# Minibinder substitutions against a MurR/RpiR family regulator

The target was a MurR/RpiR family DNA-binding transcriptional regulator from Coriobacteriales.

Target sequence: MSNETLRKRGHVESGHVQTFTRLEEYIIRELAHHISQNEEVSLTFLAEECHVSKSTVIKAVKKLGYQGFDDLVHNIRFNAQTSSGVLLPGKLVEGDCEEIVCKLADRLRLCEGRRNFIFTGDRRTSDVVARYMSRKLAMFDLFATMSTDYAMARREVLECGTAFFILHRELPRRAAHEQDAGYGMGMLRSARDAGFDIVAFSDDPDRRAAQEADLLVRISPNEDEDVDLFVPKTLMVFEQALTHYAQRRSANGE

Starting binder: MSFEDVVEAFDRVEEAAENGTDEEFERAIDEFADTAPRAANSPRSLLVYFLLELLLIQIIRRRR

Here is the predicted structure of the unmutated complex.
Amino acid sequence: MSNETLRKRGHVESGHVQTFTRLEEYIIRELAHHISQNEEVSLTFLAEECHVSKSTVIKAVKKLGYQGFDDLVHNIRFNAQTSSGVLLPGKLVEGDCEEIVCKLADRLRLCEGRRNFIFTGDRRTSDVVARYMSRKLAMFDLFATMSTDYAMARREVLECGTAFFILHRELPRRAAHEQDAGYGMGMLRSARDAGFDIVAFSDDPDRRAAQEADLLVRISPNEDEDVDLFVPKTLMVFEQALTHYAQRRSANGE
Amino acid sequence: MSFEDVVEAFDRVEEAAENGTDEEFERAIDEFADTAPRAANSPRSLLVYFLLELLLIQIIRRRR
Repeated sequence: MSNETLRKRGHVESGHVQTFTRLEEYIIRELAHHISQNEEVSLTFLAEECHVSKSTVIKAVKKLGYQGFDDLVHNIRFNAQTSSGVLLPGKLVEGDCEEIVCKLADRLRLCEGRRNFIFTGDRRTSDVVARYMSRKLAMFDLFATMSTDYAMARREVLECGTAFFILHRELPRRAAHEQDAGYGMGMLRSARDAGFDIVAFSDDPDRRAAQEADLLVRISPNEDEDVDLFVPKTLMVFEQALTHYAQRRSANGE
Repeated sequence: MSFEDVVEAFDRVEEAAENGTDEEFERAIDEFADTAPRAANSPRSLLVYFLLELLLIQIIRRRR
């Protein structure tokens, strides 16, 4: 395969992934501060505080996945009034979100009393998701080891649980040392051979490892804003699954 | 744990990103991640945490 073909297949083009500007980051930081202080969030006040136009604030809020500033305020108020609330900034997953959340909650049941692990394909986006997942699972006595090394997944495991794969679109499509093998396939094969149930989170469903998972959670890109919201969307779906899991455990007297 | 503890942990991530070694930065990220179980217990705290996670991603992308 030519170097040009490999470059095309091994790159996530920066023009397809949009980040926040430093000004937008500042707006988000101030927004987080006001929410953390349980303050009523005002479009006019935030715009004045940040020395920007109201339209600039609205654009940042839309990049977060909301329909506009009123949508953000409504979601904050609604979730403050319900015990189930995790904010849902737009479409989280492809397909039926409730069905996927229920399936994921069922898979969390399979983690009980077993050895679980979380494959992180990089030290960036995937690692952030994995750190959060590991800490939250531990609250439910579900223990998952983070790993970037397929040798960890190959250990003989008498109590095989779930192997989680965090397959962000910025990961290389092919491993440098594995011709025609998809990124993560070595880890997936090792986990499967050991008897793990394979769950993948991916915003790039064309990946071979994502296609071969026992459960694939397809994280939706933000169609109206070309911004990478993979981390918050993945964590929100995961939180909803934990809520369902916790409710089911409570209902079963556990 | 209060929201202030989550924000303070994030402040230390920002400080370590600007002035720290790679080891100090990783330690600060681990400490921030440890706030999740105690802070992410309500819709408001989850939103704050997720907003800070988005900023963390930007910080990680900028740091070599």

All structures and outcomes here were computed rather than measured, so real binding may differ.

## Trial 1: I29D, L55R, R61N

In the starting binder, I29 lay against target R131, L55 touched target E25, I28 and R29, and R61 formed salt bridges with target E170 and D228. These substitutions were likely a major setback.

The variant could not be placed reliably on the target, so the start remained the working design. Putting charges at two nonpolar contacts while removing a charge pairing could explain the loss.

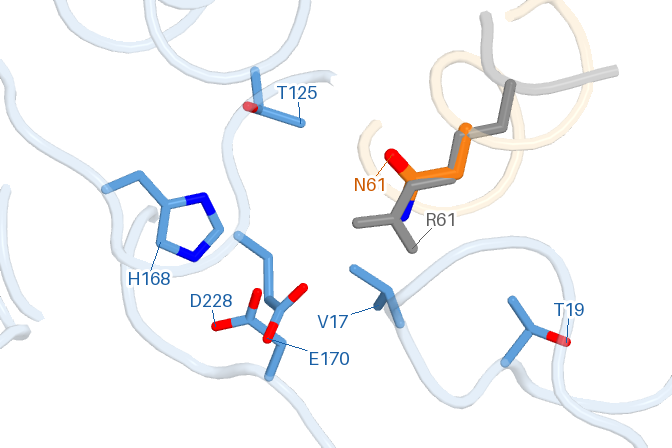
R61N near target H168, E170 and D228, with the old side chain in gray, the new one in orange and target residues in blue. Here and below, any dashes link polar atoms that lie close in one sampled model; the discussion ignores those that don't recur across predictions.

## Trial 2: E26D, F50L, L56E

Binder E26 paired with target R131, close to the like charge of target D127. F50 rested on target Y132, L235 and M236, and L56 grazed target V128. The short version: much worse predicted binding.

No dependable complex emerged. Swapping the aromatic ring for a smaller side chain and adding an acid beside a valine may both have weakened the hydrophobic face.

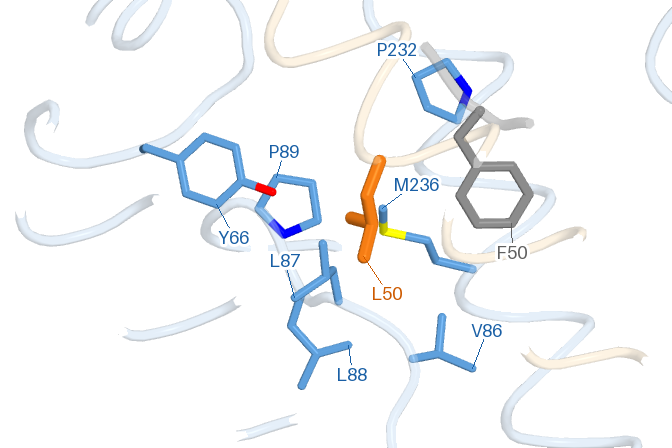
F50L near target L88, P89, P232 and M236, with the designs superimposed.

## Trial 3: F10L, I29H, R62Q

Binder F10 touched target R29, I29 touched target R131, and R62 paired with target E25 while lying against target R22. When the substitutions were modeled, the complex was strongly destabilized.

The binder's position was too uncertain to read contacts from. Any relief of repulsion from target R22 was perhaps outweighed by lost packing and a lost salt bridge.

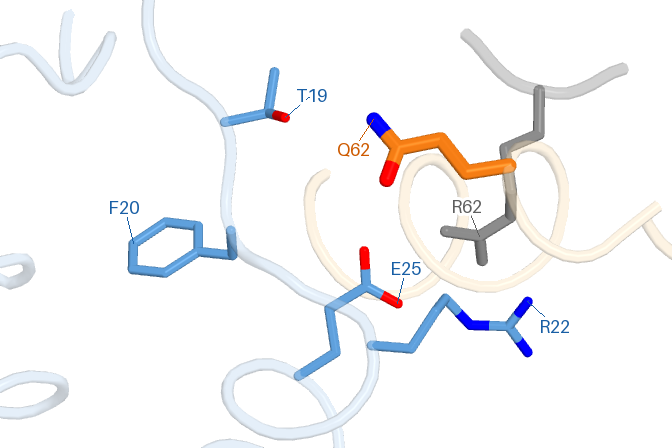
R62Q near target R22 and E25, with the designs superimposed.

## Trial 4: A33L, E53S

Binder A33 sat against target R131, while E53 only brushed target V128, Y132, V231 and L235. Introduced together, these substitutions greatly improved predicted binding, and the variant became the working design.

L33 reached target V128 as well as R131, and S53 lightly touched target V231, P232 and L235. Among the shifts elsewhere, binder E26 gained a salt bridge to target R124, and R44 lost its hydrogen bond to target N38. Leucine probably filled spare room, while serine may have avoided the cost of burying an acid among nonpolar groups. Neither was tested alone.

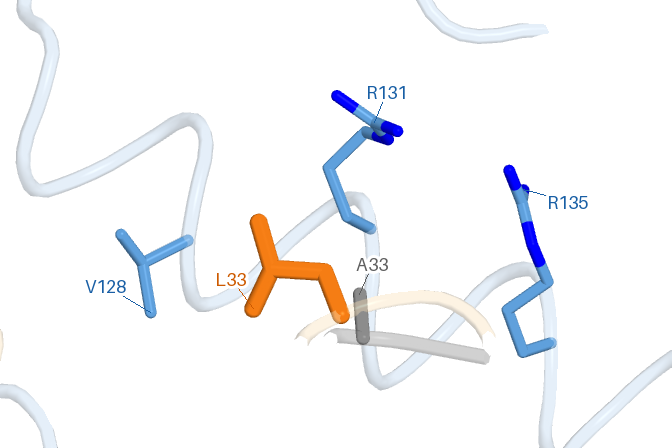
A33L beside target V128, R131 and R135.

## Trial 5: Y49I, Q58R, I60W

Binder Y49 lay on target Y132 and L235, Q58 hydrogen-bonded to target T19, E25 and the F20 backbone, and I60 touched target R124. Predicted binding seemed stronger than for the working design, so all three substitutions were carried forward.

I49 met target M236 instead. R58 kept a hydrogen bond to target T19 and formed a salt bridge with target E25, and W60 covered target R124 and V128. Binder A36 also gained contact with target Y132, although E26 lost its bridge to target R124. The new charge pair and broad ring plausibly helped, but their shares could not be separated.

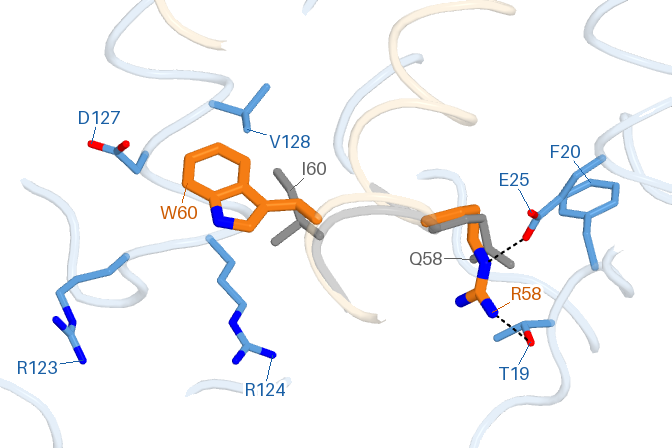
Q58R and I60W with target T19, E25, R124 and V128.

## Trial 6: A36M, L56E, R58E

Binder A36 touched target Y132, L56 rested on target V128, and R58 engaged target T19 and E25. The variant's predicted interface was far worse than that of the working design.

The binder settled in a different orientation. M36 hardly reached target Y132, E56 lay against target L229, P232, K233 and M236, and E58 had no consistent partner. Repulsion between E58 and target E25, along with an acid replacing a nonpolar contact, may have disfavored the earlier arrangement.

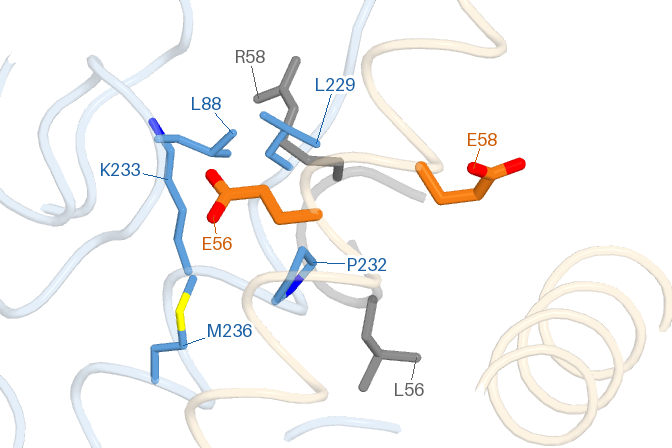
L56E and R58E with target L229, P232, K233 and M236, with the designs superimposed.

## Trial 7: P37E, R38W

Binder P37 touched target Y132 and K136, with a backbone hydrogen bond to the latter, and R38 leaned on target M139. This pair was likely a setback.

E37 kept the backbone bond but shifted onto target R135 and M139, while W38 still met only target M139. Binder A36 lost contact with target Y132, and R58 lost its hydrogen bond to target T19. Looser packing around that tyrosine is one possible cause.

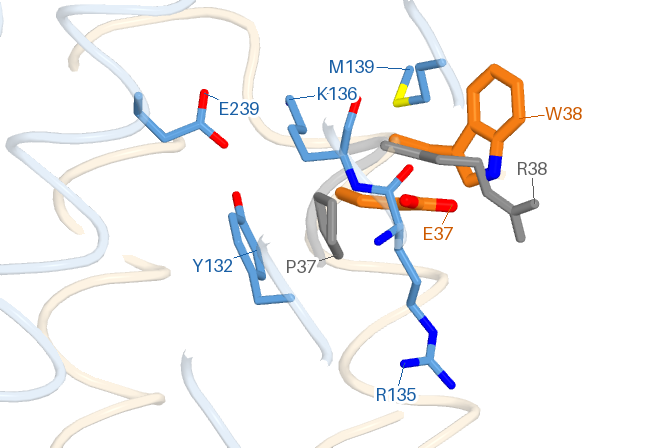
P37E and R38W beside target Y132, R135, K136 and M139.

## Trial 8: L54K, I57Y, W60R

Binder L54 nestled against target F20 and L229, I57 against target V128 and V231, and W60 against target R124 and V128. In short, binding was predicted to be much worse.

No trustworthy placement was found. Lysine probably suited its greasy surroundings poorly, tyrosine may have crowded the two valines, and arginine could have been repelled by target R124.

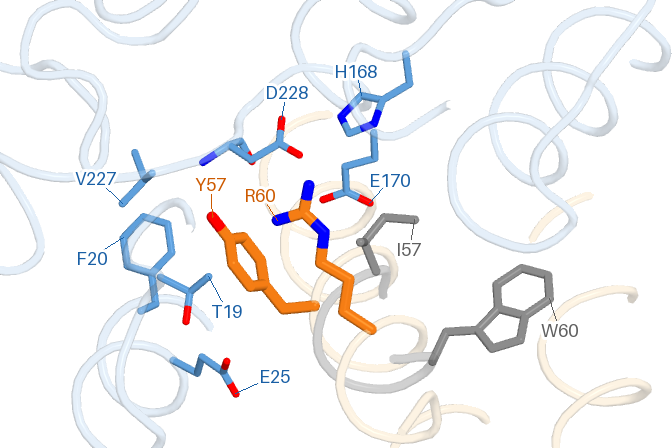
W60R and I57Y with target F20, E25, E170 and D228, with the designs superimposed.

## Trial 9: A40R, L47I, L54I

The backbone of binder loop residue A40 hydrogen-bonded to target K136. L47 touched target I35 and I76, and L54 touched target F20 and L229. When this variant was modeled, the complex was destabilized.

R40 made no lasting contact, and I47 traded both isoleucine partners for target N79. I54 kept its neighbors and added target P232. That pattern points toward positions 40 and 47, without isolating either.

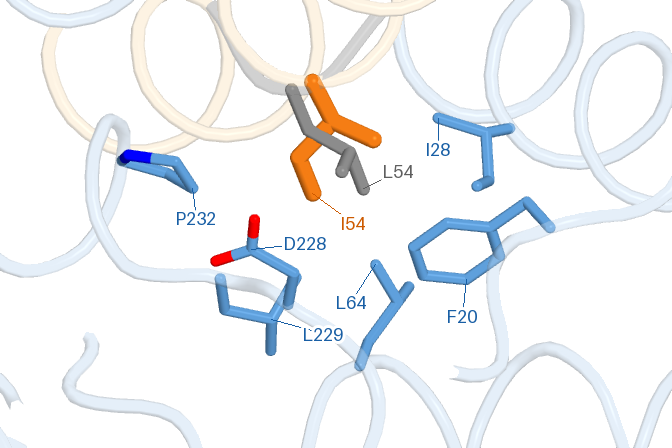
L54I among target F20, L229 and P232.

## Trial 10: R44A, V48I, I49Y

Binder R44 hydrogen-bonded to the target backbone at I35, S36 and N79 and lay against target I35, N38 and A80. V48 touched target I35 and S36, and I49 touched target M236. In this binder, the substitutions severely impaired predicted binding.

A44 merely grazed target I35. I48 added target A32, and Y49 returned to target Y132 and L235, while binder E26, A36 and R38 each lost a contact. Removing the arginine's network seems a likely cause, although restoring the tyrosine may also have contributed.

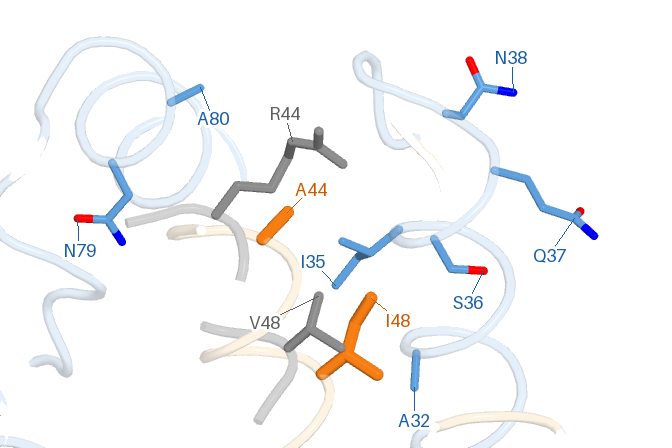
R44A and V48I beside target A32, I35, S36 and N38.

## Trial 11: R58N, W60Y

Binder R58 bonded to target T19 and E25, and W60 covered target R124 and V128. Predicted binding strength seemed about level with the working design, which was kept.

N58 hydrogen-bonded to target E25, Y60 retained both of the tryptophan's partners, and binder E18 gained a salt bridge to target R22. A neutral donor and a smaller aromatic ring apparently sufficed, at least together.

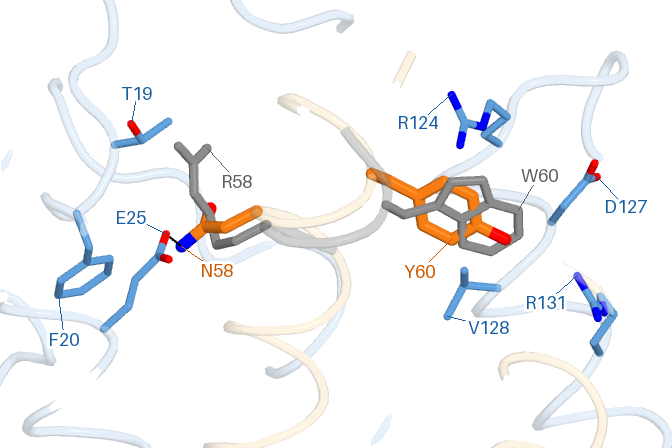
W60Y and R58N with target T19, E25, R124 and V128.

## Trial 12: A40I, L47I

Binder A40 offered its backbone to target K136, and L47 contacted target I35 and I76. The resulting interface was likely worse than that of the working design.

I40 preserved the hydrogen bond and added target E239, but I47 held only target I76. Binder P43 also lost target T82 and S83. Both L47I variants lost that position's contact with target I35, suggesting that leucine's shape fitted better, although both also changed position 40.

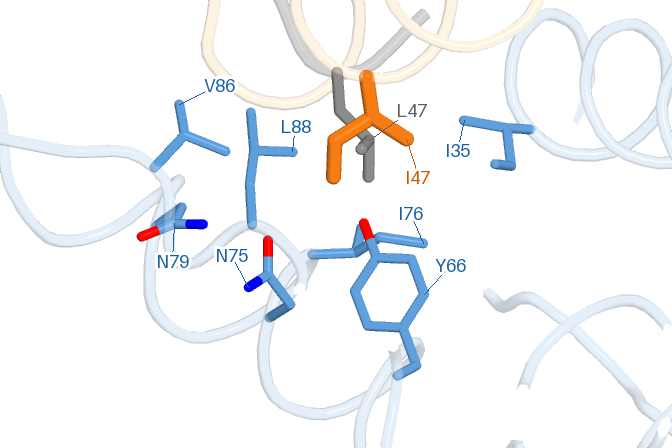
L47I among target I35, I76 and N79.

## Trial 13: L33R, R44E, L51S

Binder L33 touched target V128 and R131, R44 gripped the target backbone around I35 and S36, and L51 sat among target I28, L31, A32 and L64. With these substitutions, the modeled complex was greatly destabilized.

The binder had no well-defined position. Each change offered a plausible reason: a positive charge beside target R131, the loss of hydrogen-bond donors, and a small polar group in a hydrophobic pocket.

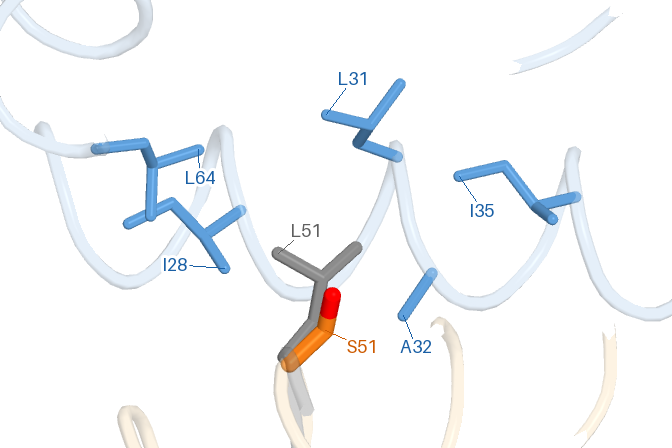
L51S among target I28, L31, A32 and L64, with the designs superimposed.

## Trial 14: L33M, P37R, I49W

Binder L33 met target V128 and R131, P37 met target Y132 and K136, and I49 met target M236. The short version: predicted binding was far worse than for the working design.

With no reliable structure, contacts could not explain the result. Arginine near target K136 and a bulky tryptophan at position 49 were reasonable suspects.

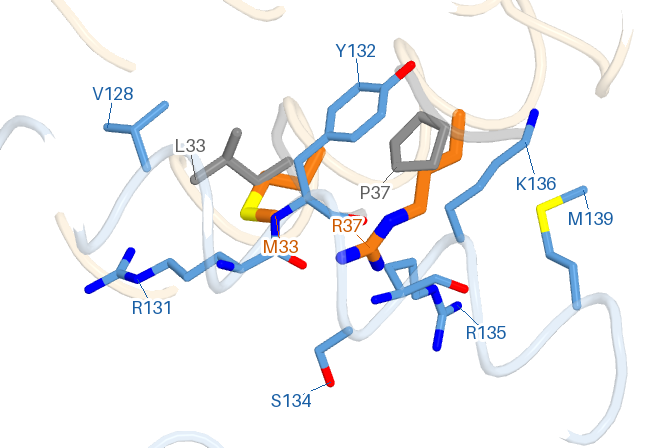
P37R and L33M near target V128, R131, R135 and K136, with the designs superimposed.

## Trial 15: A36L, P43A, W60R

Binder A36 touched target Y132, P43 tucked against target N79, T82, S83, S84 and V86, and W60 lay over target R124 and V128. When these were modeled, the complex was sharply destabilized.

The binder adopted another orientation. L36 still touched target Y132, but A43 only skimmed target A80 and R60 found no stable partner. Losing the proline's close fit and the aromatic contact may have loosened both ends of the third helix.

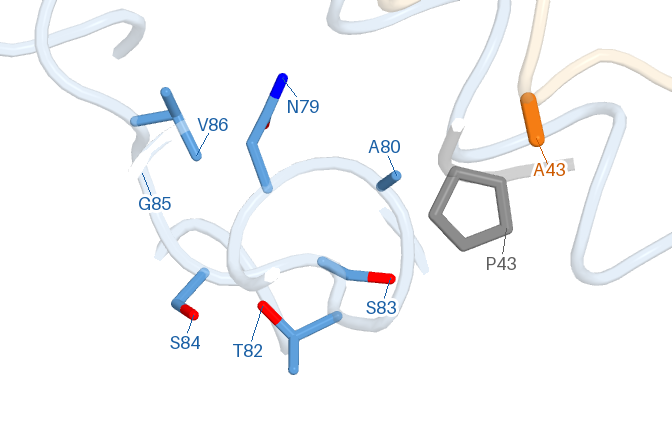
P43A beside target N79, A80, T82, S83, S84 and V86.

## What the predictions favor

The best design came from trial 5 and carried A33L, Y49I, E53S, Q58R and I60W. Its interface was confidently modeled, and its predicted binding was far better than that of the start.

Final binder: MSFEDVVEAFDRVEEAAENGTDEEFERAIDEFLDTAPRAANSPRSLLVIFLLSLLLIRIWRRRR

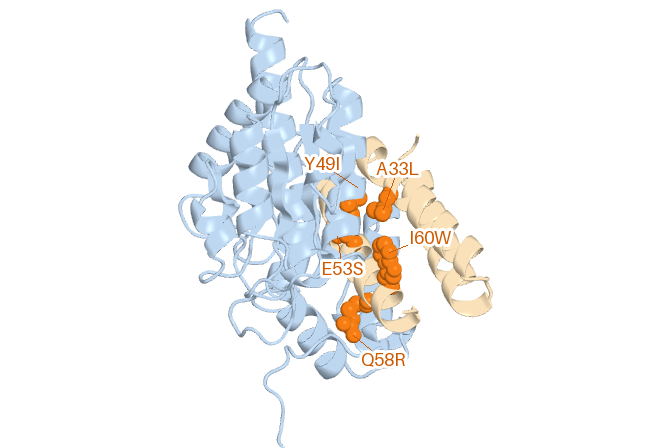
The whole final complex, with the target in pale blue, the binder in pale orange and side chains that differ from the start as orange spheres.

The predictions favored a hydrophobic face on the binder's third helix. L47 and V48 met target I35, F50 sat among target L88, P89, P232 and M236, and L51 filled the pocket around target L31 and L64. Binder L54, L55, L56 and I57 extended that face. The best design had leucine at 33, isoleucine at 49 and a small, uncharged residue at 53.

Around this core, the favored binder kept P43 and R44 at the start of the helix, a hydrogen-bond donor at 58 facing target E25, and an aromatic ring at 60. Binder E26 and D30 complemented target R131, while R61 complemented target E170 and D228.

The predictions argued against charges at binder positions 54 to 56, arginine at 60, trimming R44, replacing either interface proline, and combining L47I with a larger residue at 40. Every trial changed several residues, so these cautions are firmer for the combinations than for any single substitution.